Replacing residues in a nanobody against a DinB-like protein

An arginine on a loop stood out among the acidic side chains at this site on a DinB-like domain-containing protein from Actinomycetes. All structures and outcomes described here were predicted by a model, and none was tested in the laboratory.

Target: MTTTTPTSRTAEDERTLLLTSLAAQRQLLRTATFGLTEDEVRVTPSASTLSLGGLVKHVALTEQDWSDRVRDADRVARGLPSRLDQDGDRTEAWAAYARGFRLDDDETLAGALAFYADVAAETEATVSAVDLDLIVPVPPDPWFAPGEVWTARRVLVHLLAETAQHTGHADIVRESLDGATAYPLRAAAEHWDAGGWVTPWERRRDDAPTG

Starting nanobody, numbered sequentially: QVQLVESGGGLVQAGGSLRLSCAASGLTSRLRLMAWFRRAPGKEREFVAAIINYFDNTYYADSVKGRFTISRDHAKNTVSLQMNSLRPEDTAVYYCAAGDLGVYYVYKKERVYDYWGQGTRVTVSA

Modelled complex:
Amino acid sequence: MTTTTPTSRTAEDERTLLLTSLAAQRQLLRTATFGLTEDEVRVTPSASTLSLGGLVKHVALTEQDWSDRVRDADRVARGLPSRLDQDGDRTEAWAAYARGFRLDDDETLAGALAFYADVAAETEATVSAVDLDLIVPVPPDPWFAPGEVWTARRVLVHLLAETAQHTGHADIVRESLDGATAYPLRAAAEHWDAGGWVTPWERRRDDAPTG
Amino acid sequence: QVQLVESGGGLVQAGGSLRLSCAASGLTSRLRLMAWFRRAPGKEREFVAAIINYFDNTYYADSVKGRFTISRDHAKNTVSLQMNSLRPEDTAVYYCAAGDLGVYYVYKKERVYDYWGQGTRVTVSA
């Protein structure tokens, strides 16, 4: 099919481009945690209070929140009542946002990664089914302009930007922790040939965490 | 489809305790939000407690906070409500509810729950 729209080529179709770009960024974020123990992902080795486990949790929660908002907006566009009708009291939401930057003592990286995978699957299913021009109301928070609304397209762009920015944070936190950098970690996680242009990361016995 | 079945209701004296259980069956892998609601005679159904997402964050109505504890067994897809220090005003039909939304700040609203049990009666005598 040839059209005057960007849908004439599948590799450059806007929906496909946004979804595959987001999936690639999710994988890079996960890759920053490759080979680490549950104790290591809680360490805050930089000037910030960020940890690898906290970053995964935060990005997953952010994606879940926006994916839910897209799904709710789609319900409203189909004539159904909103499930996210808000009373304007955002205190619990803001408290939850603050807690979302840290793995609590009874939470695990394995759990956060499983949650992130579930959230990713929900986003993929939701976005594959909606109009990218679907109007998605933003929450009544002070950092949005009064009356501001987004589109599903804008939500996807935001998620891509959010995930990429925090992957950059995760890469620096990882390097501060054990010196590992993004390409060797990716080579290890994706099983690239050891004789290639980058040497896959390996945990050394003397680099093992003490607990 | 998800089916929810409550159990554990009954008659108890004020100050006593009961434990309610809700078993979820069917396509339960996507249930992120589980809750208890209750309906007292002549009143509208009201929120009691919720447990949200895989981290099991818990939330309670002010009227039950400190007396009721919600918990979930992910392997069995069972949610429980431990009710202590029961009062006559806790008398109600208790309903288990579940949904696939993870948006944890709207858990008090019935419209976010797609699945509901038939209810189990709790009677607290003076």

The first mutant was R30S/V103F/Y104F. Binder R30 had formed a salt bridge with target E122, while V103 lay against target D68 and L84, and Y104 against target A96. Predicted affinity was lower than for the parent sequence, the best design so far. Both phenylalanines found contacts, but S30 had no steady partner, so losing the arginine may have outweighed them.

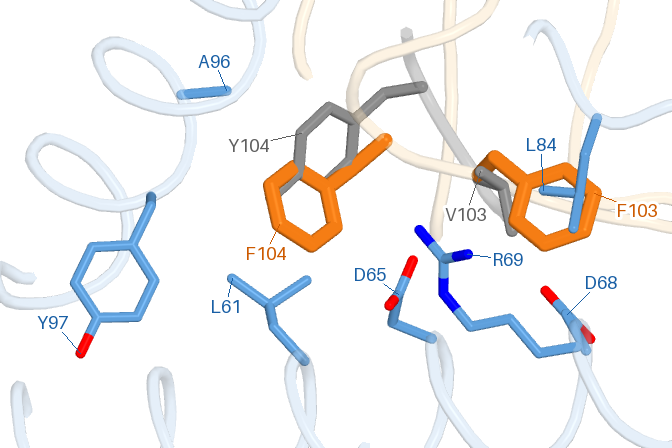
V103F/Y104F near target D68, L84 and A96, with old side chains gray, new ones orange and target residues blue. Throughout, dashed lines are the polar contacts of just the one model drawn; some don't hold up in repeat predictions, and the text doesn't count them.

Y59T/L101I changed a CDR2 tyrosine that grazed target R99 and a CDR3 leucine resting on target D68 and R83. It came out far behind in the prediction. No reliable pose emerged, leaving the cause unclear, though isoleucine's branching near the backbone may have fitted poorly.

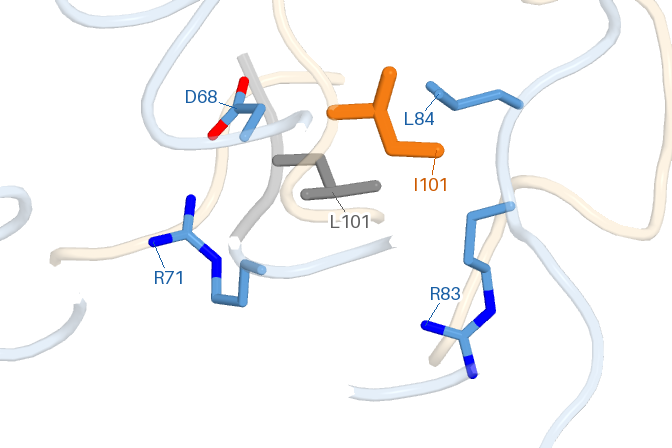
L101I beside target D68 and R83.

V103N/Y107F/D114K replaced the valine beside target L84, a tyrosine hydrogen-bonded to target E92 and an aspartate paired with target R83. Predicted affinity was much lower, and the binder could not be placed confidently. Lysine facing arginine was a plausible source of repulsion.

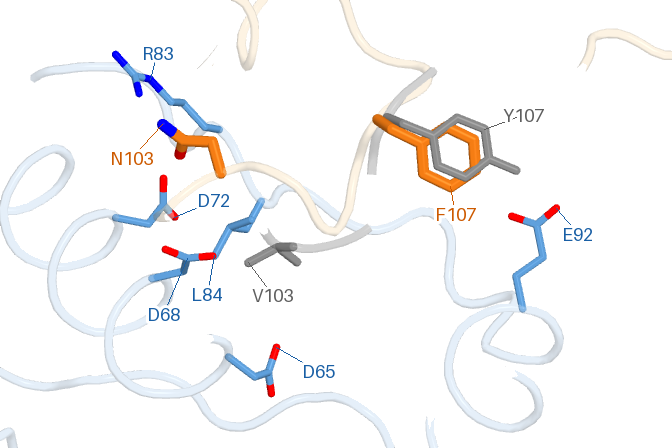
V103N/Y107F laid onto the parent's pose, near target D68, L84 and E92.

In V103F/V112Q, the outgoing valines had touched target D68 and L84, and target R83, respectively. The mutant came out about level in the prediction and was not kept. F103 only brushed target D68, and Q112 skimmed target R83 and D85, so the extra size apparently added little.

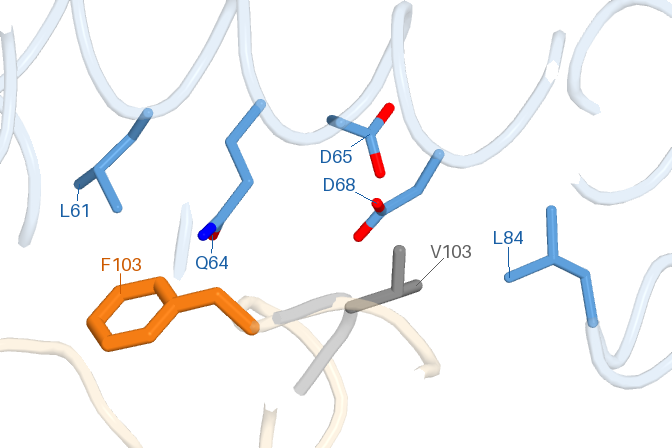
V103F near target D68 and L84.

Y54M/F55Y/V103Y altered the same valine and the binder's CDR2 aromatic pair, in which Y54 covered target G111 and F115, and F55 met target K57, E107 and A112. The prediction put it far behind, without a dependable pose. Disturbed aromatic packing was one possible cause.

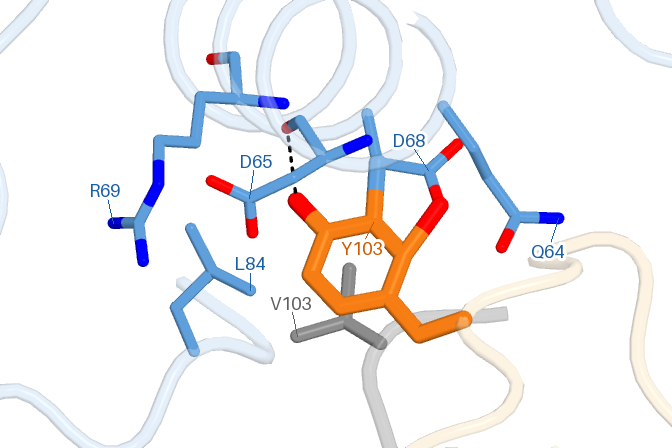
V103Y near target D68, R69 and L84.

Before L33A/Y104F/V106P, binder L33 had no steady partner, Y104 touched target A96, and V106 grazed target L84. This mutant's predicted affinity was lower. The binder shifted, bringing F104 against target D65, A93 and Y97, and P106 against target L84 and D85. Binder L101 lost its hold on target D68 and R83, which may have cost more than the new packing returned.

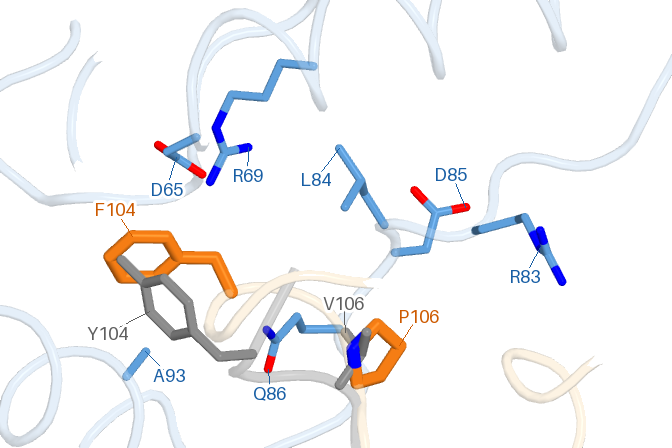
Y104F/V106P near target D65, L84 and A93, with the old binder laid onto the new pose.

G102N/D114N replaced a glycine whose backbone hydrogen-bonded to target Q64 and D68, and the aspartate paired with target R83. It fell far behind in the prediction and yielded no trustworthy pose. A side chain at 102 may have crowded the close backbone approach, although the lost charge could also have mattered.

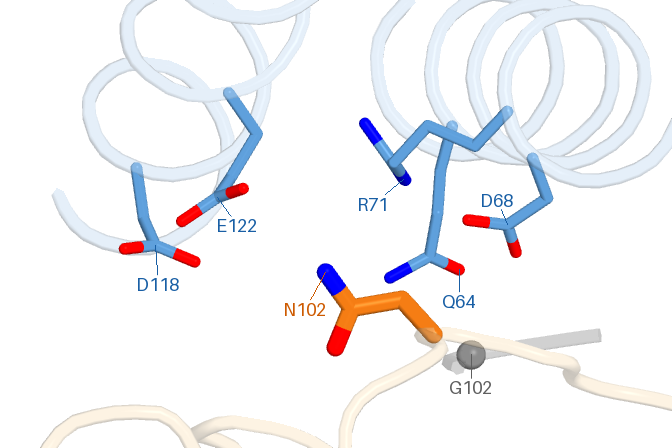
G102N beside target Q64 and D68.

L101K/Y105Q/K108R involved the leucine on target D68 and R83, a tyrosine hydrogen-bonded to target D65 and R69, and a lysine just reaching target E92. Predicted affinity was far lower, with the pose uncertain. Placing a positive charge near target R83 or removing the tyrosine ring could have been responsible.

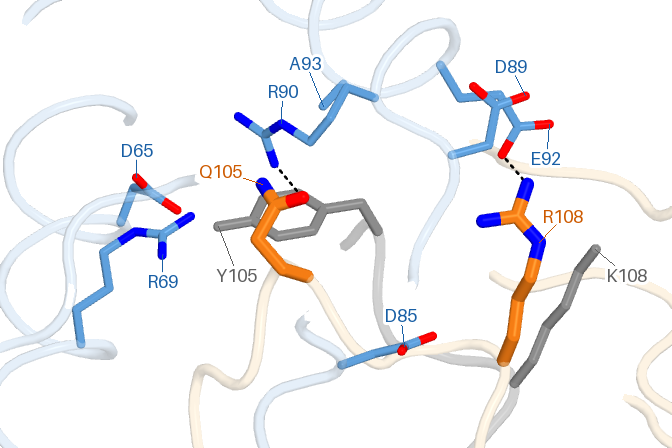
Y105Q/K108R near target D65, R69 and E92.

Y104W/Y105W/D114A exchanged the tyrosines contacting target A96, D65 and R69, along with the aspartate bridging to target R83. It too came out far behind in the prediction. Without a credible pose, excess tryptophan bulk could not be distinguished from loss of the salt bridge.

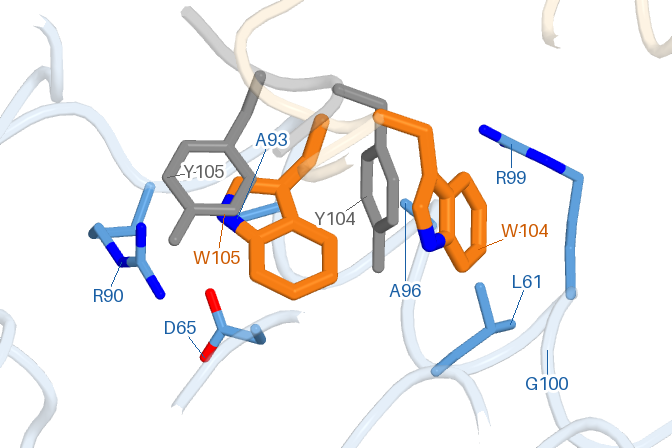
Y104W/Y105W near target D65, A93 and A96.

D100T/L101Y/V112L changed binder residues gathered around target R83: D100 had formed a salt bridge with it, while L101 and V112 leaned against it. Predicted affinity was higher, and this mutant became the parent sequence. T100 hydrogen-bonded to target R71 through both backbone and side chain, and Y101 spread across target D68, R71, D72, R83 and L84, while L112 made only light contact. A flat ring can rest on the carbon portions of charged side chains, which may have helped, but no replacement was tested alone.

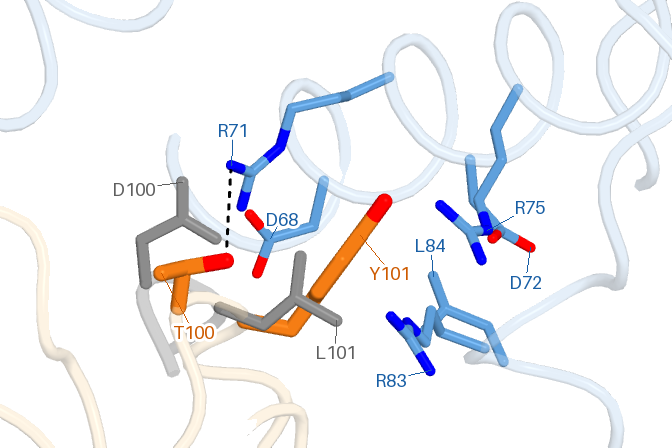
D100T/L101Y among target D68, R71, D72 and R83.

R30Y/Y101H/V103H replaced that new tyrosine, the arginine paired with target E122 and the valine on target D68 and L84. The prediction left it far behind the new parent sequence, with no convincing pose. Histidines may have been too polar for these packing positions, and tyrosine could not supply the salt bridge.

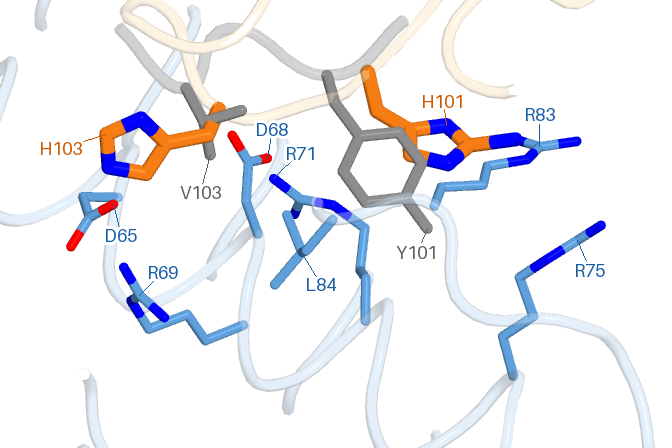
Y101H/V103H near target D68, R71 and L84.

For Y59D/G102H/Y104M, the parent's Y59 had hydrogen-bonded to target R99 and G102 to target Q64 and D68, while Y104 touched target A93 and A96. Much lower predicted affinity followed, and the pose was unresolved. As with asparagine, there may have been no room for a side chain at 102, though both mutants carried other replacements.

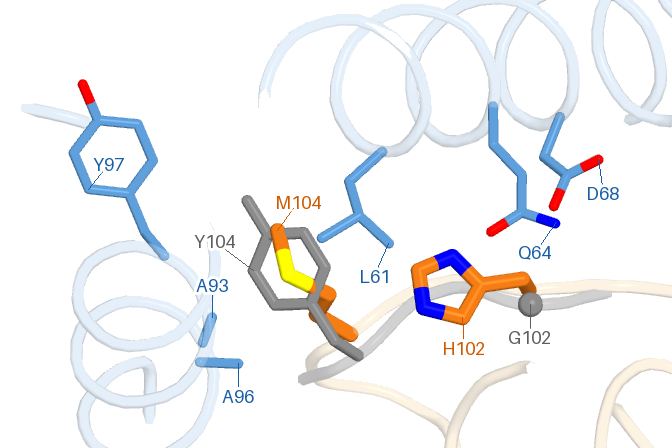
G102H/Y104M near target Q64, D68 and A96.

V106L/D114E lengthened a valine that skimmed target L84, D85 and Q86, and the aspartate paired with target R83. It came out ahead in the prediction, and both replacements were carried forward. L106 only brushed target L84, E114 lay against target R83 without the salt bridge, and hydrogen bonds to target Q64, R69 and R99 were lost elsewhere. The contacts did not explain the gain.

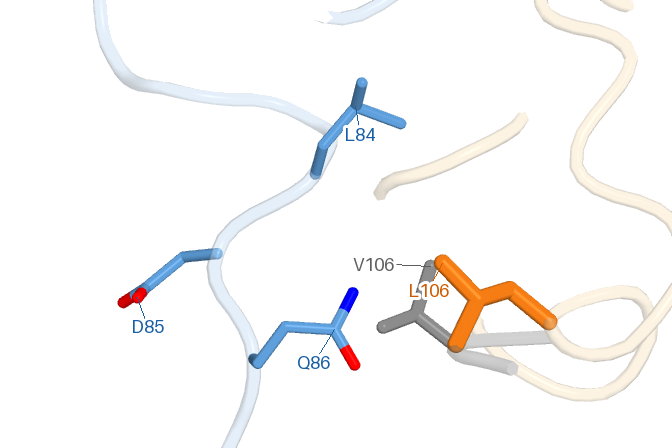
V106L beside target L84, D85 and Q86.

D56S/V103F/Y104F changed an aspartate with no steady partner, a valine on target D68 and a tyrosine now touching target L61 and A96. With higher predicted affinity, it became the parent sequence. S56 hydrogen-bonded to target D106, F103 lay across target D68, R69 and L84, and F104 made only glancing contact. Binder K109 also gained a salt bridge with target D85. The same phenylalanines had come out behind alongside R30S, suggesting that context mattered: here binder R30 remained, CDR3 had changed, and serine removed a negative charge near an acidic target loop.

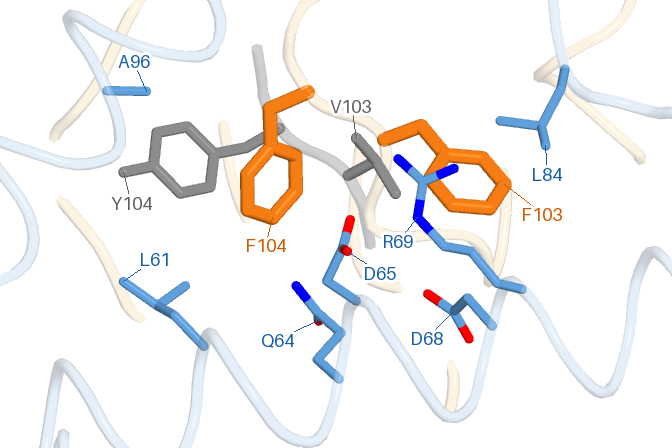
V103F/Y104F near target L61, D68, R69 and L84.

F103L/R111N/E114D replaced the ring on target D68, R69 and L84, and two residues lying against target R83, of which R111 also hydrogen-bonded to the backbone of target L84. Predicted affinity was lower, so the parent sequence stayed. L103 touched target D65 and L84, N111 kept only a backbone hydrogen bond to target R83, and D114 regained its salt bridge. Reduced packing may have outweighed the restored charge pair.

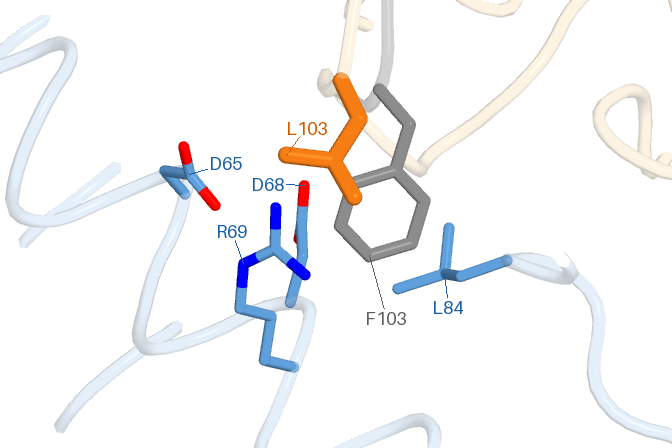
F103L near target D65, D68 and L84.

The best design was D56S/D100T/L101Y/V103F/Y104F/V106L/V112L/D114E, which came out far ahead of the start in the prediction, with a confidently modelled interface.

Final sequence: QVQLVESGGGLVQAGGSLRLSCAASGLTSRLRLMAWFRRAPGKEREFVAAIINYFSNTYYADSVKGRFTISRDHAKNTVSLQMNSLRPEDTAVYYCAAGTYGFFYLYKKERLYEYWGQGTRVTVSA

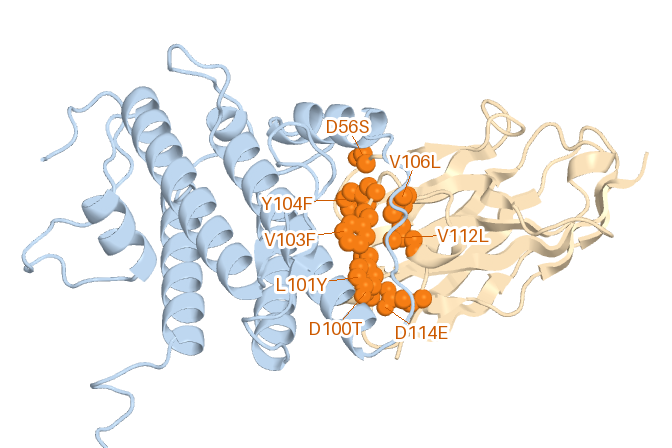
The final complex, with the target pale blue, the binder pale orange and side chains differing from the start as orange spheres.

The predictions favored a binder that covered this charged surface with broad side chains. In CDR3, that meant tyrosine at 101 and phenylalanine at 103 around target D68, glycine between them, and threonine at 100 bonding to target R71. Binder L106, K109, R111 and E114 held the target loop from R83 to D85, and Y105 rested on target E92 and A93. Elsewhere, the favored design kept arginines at 30 and 32 facing target E122, Q64 and D118, aromatics at 54 and 55 over target F115, and a small hydroxyl side chain at 56 beside target D106.

Combinations that added a side chain at binder position 102, put histidine or asparagine at 103, or removed R30 or the acid at 114 were disfavored. Because replacements always came in groups, these preferences remained inferences. Preserving every salt bridge was unnecessary, since predicted affinity rose even as both original bridges to target R83 gave way to other contacts.